Researcher: An arginine sits amid the helices at the C-terminal end of our target, a DUF1284 domain-containing protein from a Nitrospirota bacterium. The binder is a nanobody, numbered sequentially.

Target: MIKLRGHHLVCLHFFSGESFSEEFISNLRDIKKRANEGETINTGYQADDICKMCVYLKNKKCLYSENADIEIMNMDKTAMALLELKQNTNLKWQKISARLPSMFKDWYIKYCVECDWLNICRKNKEFLKLIAAF

Starting nanobody: QVQLQESGGGSVQAGGSLTLSCAASGYIDPKAIMGWFRQAPGKENEGVAAIWRDIDVTTYADSVKGRFTISRDNAKDTVYLRMNSLKPEDTAIYYCASIEVDRRLQRLVYYWGQGTQVTVSS

Backbone model:
């Protein structure tokens, strides 16, 4: 079972981890492979299986910036609301992927346009396919 | 607010080429997606090609991939659509657009040019 927090349900479709450590990227690739192969996803609002290998995780909080943990939790809540998911829900990655077209415009407007990782996501084919539907 | 003016439309025989230009004036959002849309008689408006203003990343409709090329010259605030191997089904009014995020209204805002006619004869 793969535990993913709200915004990872959206952003991991596009994010390669390019600016992160090799250890983080290796974990990210493993989780993406397991998800694509049909391993069950459990939803939540806490540091998850991706966060475990992140250098910014300290004492179960994201320290990417001064207010990052609060901002990330708000992103998680918004992602879950837009995907119409509750915490502690079990589902397949493909069901999450199928919901992206209906929510991605709102997500892009609210978060992607000012995101530090936008240049990484803009290299991703699925991101561009969703943008092209604009 | 950006203002857009298309040019370069006209009539050409099938297999021919045209290059459309879109000159932008006024304020242009650094994160704008600049693009071309087209509308054929009796059909819905469709996206053709797009390019970000701040990075050289492009998208294309499947129907034009390999034939059309979008590019930009930010020094001139101009976006180009080079159209090769034109087909009768490419006949349409071509519109330049700037797609911007309005953070205050939390929506996409589309700014449109007046359009330029492209006619491809068989």
């Amino acid at each position: 079972m793969i535990k993913l927090r709200g915004h990872h349900l959206v952003c991991l479709h596009f994010f390669s981890g390019e600016s992160f450590s090799e250890e983080f990227i290796s974990n990210l690739r493993d989780i993406k492979k397991r998800a694509n192969e049909g391993e069950t996803i459990n939803t939540g609002y806490q540091a998850d299986d991706i966060c475990k290998m992140c250098v910014y995780l300290k004492n179960k909080k994201c320290l990417y910036s001064e207010n990052a943990d609060i901002e990330i939790m708000n992103m998680d809540k918004t992602a879950m609301a837009l995907l119409e998911l509750k915490q502690n829900t079990n589902l397949k990655w493909q069901k999450i992927s199928a919901r992206l077209p209906s929510m991605f415009k709102d997500w892009y407007i609210k978060y992607c346009v000012e995101c530090d990782w936008l240049n990484i996501c803009r290299k991703n084919k699925e991101f561009l396919k969703l943008i092209a539907a604009f | 607010q950006v203002q857009l003016q298309e040019s370069g439309g006209g009539s050409v025989q099938a297999g021919g080429s045209l290059t459309l230009s879109c000159a932008a004036s006024g304020y242009i959002d650094p994160k704008a997606i600049m693009g071309w849309f087209r509308q054929a008689p009796g059909k819905e408006n469709e996206g053709v090609a797009a390019i970000w203003r701040d990075i050289d990343v492009t998208t294309y409709a499947d129907s034009v991939k390999g034939r059309f090329t979008i590019s930009r010259d930010n020094a001139k605030d101009t976006v180009y659509l080079r159209m090769n191997s034109l087909k009768p089904e490419d006949t349409a009014i071509y519109y330049c657009a700037s797609i911007e995020v309005d953070r205050r209204l939390q929506r996409l805002v589309y700014y449109w040019g007046q359009g330029t006619q492209v006619t491809v004869s068989s």

Modeller: That arginine is the target's R122. Every structure and binding effect we discuss is computed, not measured. Mutations are in the nanobody, and each design is compared with the template, the best so far.

Researcher: What about K31W with Q106W? In CDR1, K31 rests against the target's V113 and hydrogen-bonds to its backbone. In CDR3, Q106 grazes the target's I109 and K110.

Modeller: The pair is expected to hurt badly. W106 lies against I109 and K110, but W31 only brushes V113, and the nanobody's V101 loses the target's Y108. The added bulk probably cannot repay those losses.

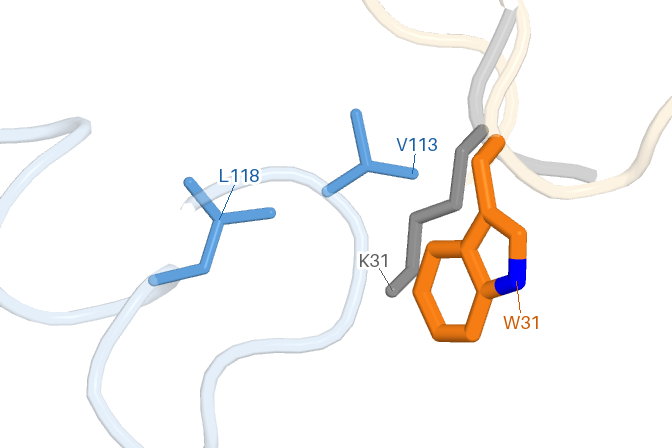
K31W near the target's V113 and L118, with the old side chain gray, the new one orange and target residues blue. Here and below, any dashes link polar atoms that lie close in one sampled model; the description keeps to bonds found in a majority of the models.

Researcher: And K31S with D54V? K31 has that backbone bond, and D54 in CDR2 forms a salt bridge with the target's R122.

Modeller: This design underperforms by far in silico, with no reliable binding pose. Serine lacks lysine's reach and valine has no charge, so either could be responsible.

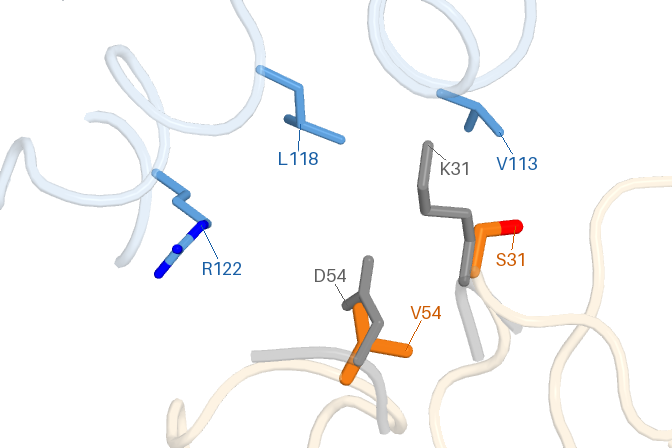
K31S and D54V with the target's V113, L118 and R122.

Researcher: How do R103Y and Q106L fare? R103 in CDR3 forms a salt bridge with the target's E114, while Q106 skims I109 and K110.

Modeller: They are predicted to destabilize the complex. Y103 meets V113 and hydrogen-bonds to E114, and L106 leans on I109, but the nanobody's K31 and V101 loosen their contacts with V113 and Y108. A neutral hydrogen bond may be a poor substitute for the charge pair.

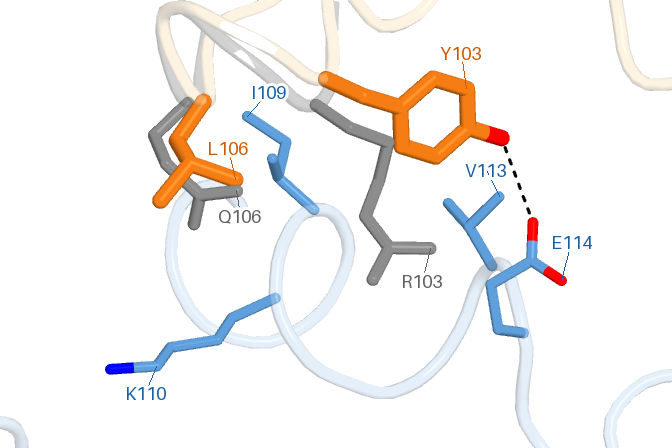
R103Y and Q106L beside the target's I109, K110, V113 and E114.

Researcher: Take T58I with Y110V. T58 in CDR2 brushes the target's L128, and Y110 in CDR3 brushes its terminal F134.

Modeller: They are expected to hurt severely, and the nanobody has no dependable placement. Such light contacts don't explain that.

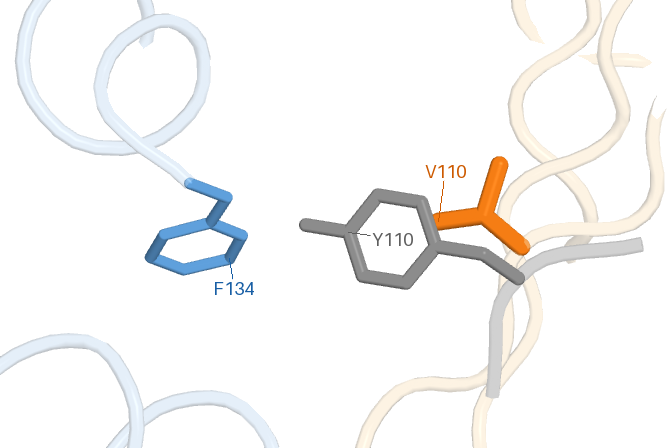
Y110V near the target's F134.

Researcher: What of D56P and T58S? D56 in CDR2 has no lasting contact, and T58 only grazes L128.

Modeller: This design outperforms the start in silico and becomes the template. Neither position gains a contact, but the nanobody's W52 adds a hydrogen bond to the target's Y108 and contact with F127, while its T59 reaches A132. Proline restricts the backbone, so the pair may settle CDR2 into a better shape.

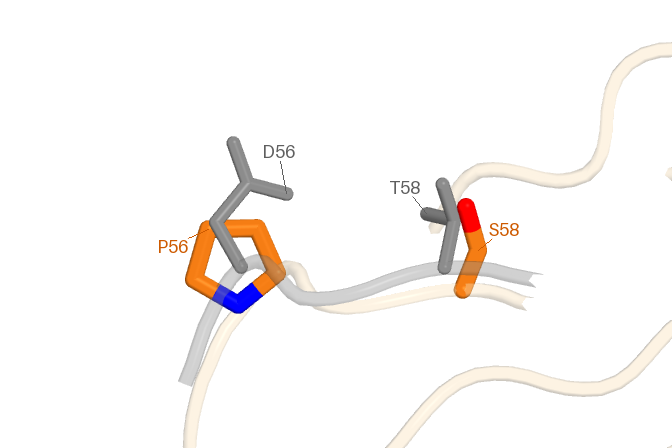
T58S and D56P, with no target residue close enough to draw.

Researcher: Consider W52E with S58F. Besides bonding to Y108, W52 in CDR2 nestles against the target's R122, F127, L128 and I131. S58 skims L128.

Modeller: The prediction is a strongly destabilized complex, with no trustworthy pose. Glutamate probably suits this largely hydrophobic patch poorly, though F58 may contribute.

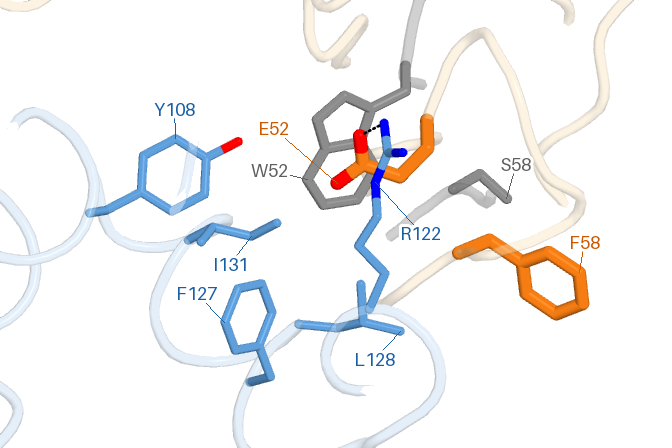
W52E and S58F with the target's Y108, R122, F127, L128 and I131.

Researcher: And D54W with R103W? D54 pairs with R122, and in this template R103 lies against E114.

Modeller: Together they are expected to hurt greatly, and no clear pose emerges. Both put a bulky neutral ring where a charge faced its opposite, which plausibly costs attraction.

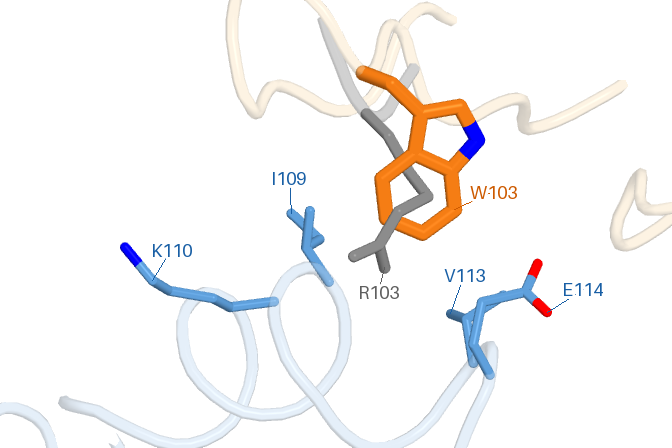
R103W beside the target's I109, K110, V113 and E114.

Researcher: What about D54N with V101L? D54 has its salt bridge, and V101 in CDR3 sits against the target's Y108, I109 and V113.

Modeller: In silico they underperform heavily, leaving the binding mode uncertain. Asparagine keeps aspartate's shape without its charge, and leucine may crowd valine's niche. The effects can't be separated.

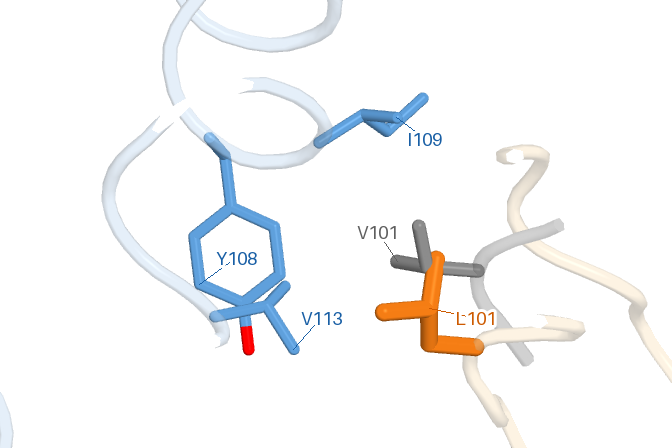
V101L among the target's Y108, I109 and V113.

Researcher: How about W52V and I55T? W52 covers the patch around I131, and I55 in CDR2 leans on R122.

Modeller: They are predicted to destabilize the complex sharply, with no convincing arrangement. Both shrink the nonpolar surface against R122, probably leaving it poorly enclosed.

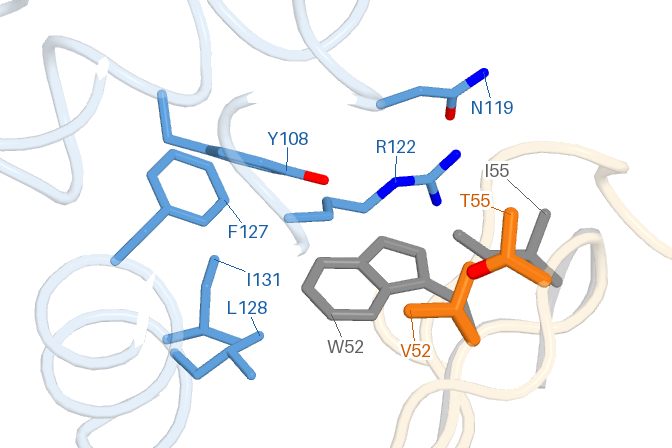
W52V and I55T laid onto the earlier pose, with the target's Y108, R122, F127, L128 and I131.

Researcher: And W52L with D54Y? Both original residues touch R122, one with its ring and one with its charge.

Modeller: Here the expected harm is large, again without a reliable pose. Leucine is hydrophobic but has no flat aromatic face, and tyrosine cannot keep the salt bridge. Either loss might suffice.

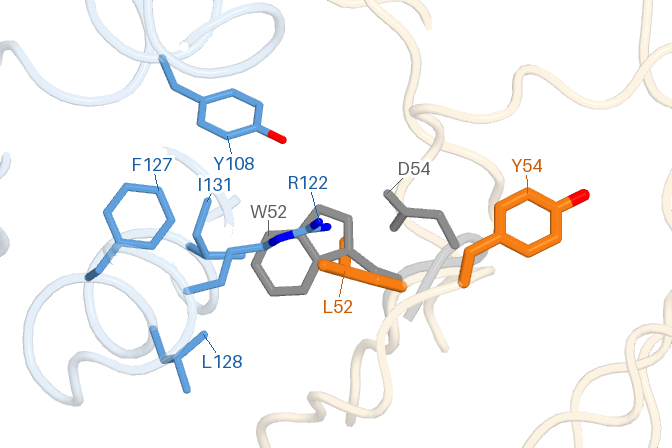
W52L and D54Y laid onto the earlier pose, with the target's Y108, R122, F127, L128 and I131.

Researcher: What happens with M34L and W52F? M34 in CDR1 has no steady partner, while W52 spans Y108, R122, F127, L128 and I131.

Modeller: The pair is expected to help, and both enter the template. F52 keeps only R122 and I131, and L34 stays off the interface, so contacts don't explain the gain. An aromatic ring may preserve the essential fit while leucine adjusts the nanobody's interior.

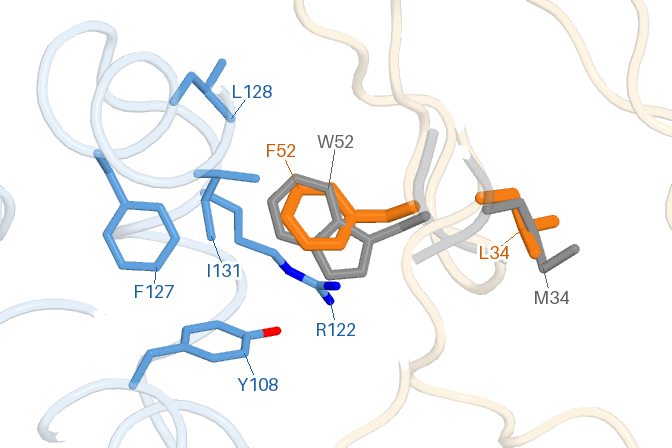
W52F and M34L with the target's Y108, R122, F127, L128 and I131.

Researcher: Take I33Y with R103S. I33 in CDR1 rests on the target's I131 and F134, and R103 has its salt bridge to E114.

Modeller: This design underperforms in silico. Y33 contacts L128, I131 and A132 and hydrogen-bonds to I131's backbone, but S103 loses hold of the target. Other contacts shift both ways. Losing the charge pair may outweigh tyrosine's gains.

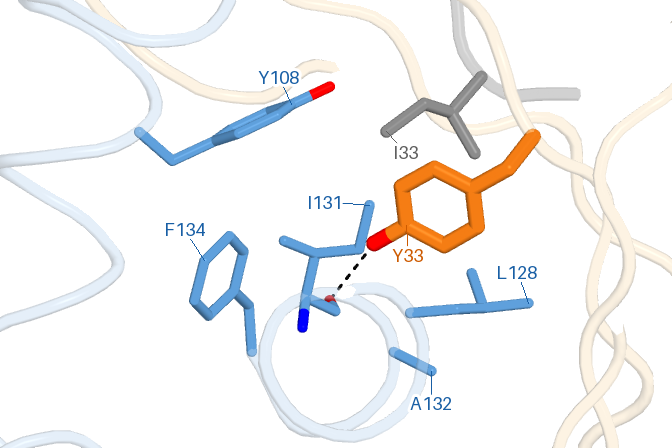
I33Y near the target's Y108, L128, I131, A132 and F134.

Researcher: What about F52W with Q106R? F52 touches R122 and I131, and Q106 now lies against I109.

Modeller: They are predicted to stabilize the complex, giving a new template. The pose shifts: W52 regains F127 and L128 and hydrogen-bonds to R122's backbone, while R106 merely brushes I109. The nanobody's K31 gives up its V113 bond and approaches R122, despite their like charges. The broader ring may account for the gain, but neither mutation is isolated.

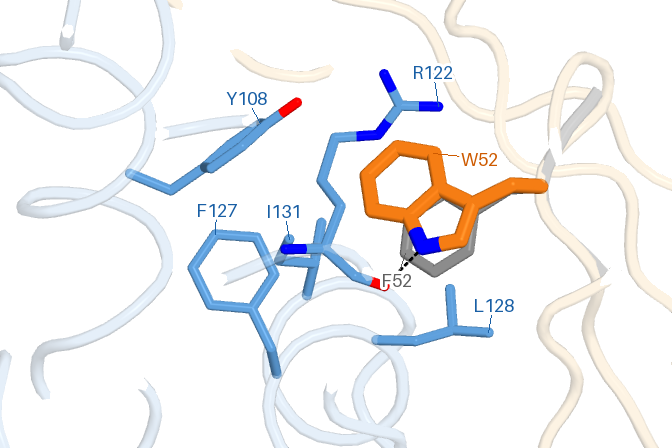
F52W with the old binder laid onto the new pose, beside the target's Y108, R122, F127, L128 and I131.

Researcher: And A50G with S58H? A50 in CDR2 sits against the target's L128 and F134, and S58 grazes its K125 and L128.

Modeller: They are expected to make little difference, so the template stays. G50 and H58 touch only lightly. The nanobody's I33 and F37 pick up F134, perhaps offsetting its lost I99 contact with A132 and Y110 bond to K105.

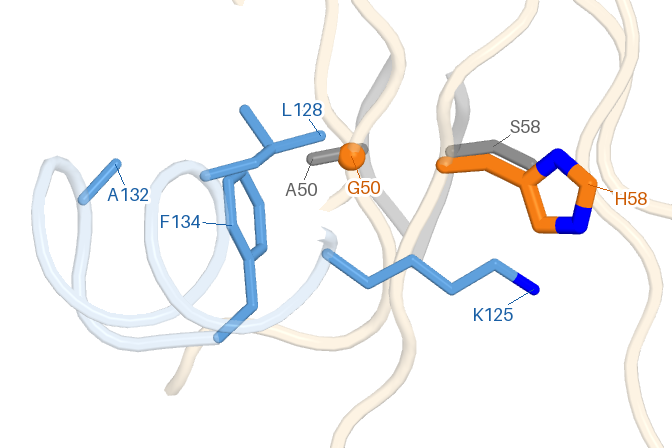
A50G and S58H with the target's K125, L128, A132 and F134.

Researcher: How do I51T and T59N fare? In CDR2, I51 skims L128, while T59 contacts the target's L128, K129 and F134.

Modeller: In silico they roughly match the template, which stands. T51 still skims L128. N59 touches K125 and K129 and bonds to K125's backbone, but the nanobody's Y60 loses its backbone bond to K129. It looks like an even trade.

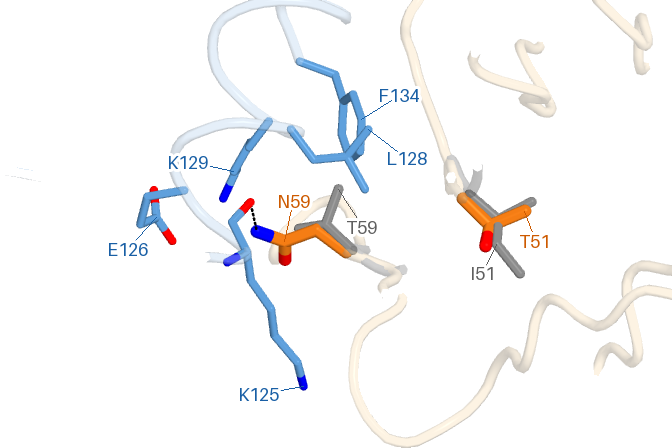
T59N and I51T with the target's K125, E126, L128, K129 and F134.

Researcher: Which design is best overall?

Modeller: The one carrying M34L, D56P, T58S and Q106R, with W52 restored. It far outperforms the start in silico, and its interface is confidently predicted.

Final nanobody: QVQLQESGGGSVQAGGSLTLSCAASGYIDPKAILGWFRQAPGKENEGVAAIWRDIPVSTYADSVKGRFTISRDNAKDTVYLRMNSLKPEDTAIYYCASIEVDRRLRRLVYYWGQGTQVTVSS

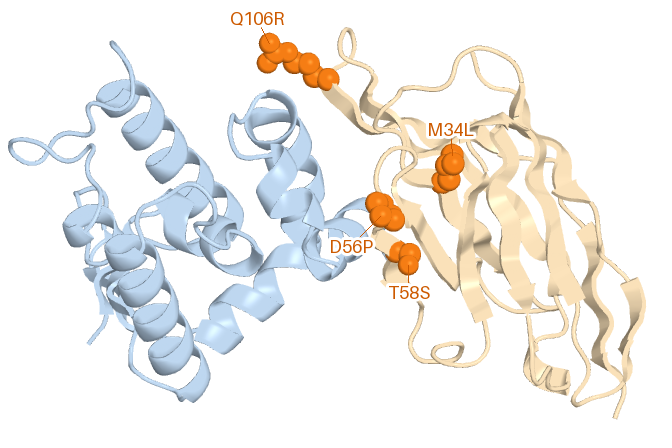
The final complex, with the target pale blue, the binder pale orange and side chains that differ from the start as orange spheres.

Researcher: So what does this target want from a binder?

Modeller: The predictions favor an aromatic ring at binder position 52 against the target's R122 and I131, with an acid at 54 and isoleucine at 55 also meeting R122. They favor nonpolar residues at 33, 101 and 108 over the target's Y108, I109, V113, L128 and I131, and arginine at 103 opposite E114. In the final model, the binder's D62 also pairs with K129, and its Y110 bonds to K105 and A132.

Proline at 56 with serine at 58, and leucine at 34, seem to contribute indirectly, while 50, 51 and 59 tolerate the changes tried. The predictions argue against a non-aromatic residue at 52, or removing the charges at 31, 54 or 103 for bulk or otherwise. Since every mutation has a partner, these single-position preferences remain inferences.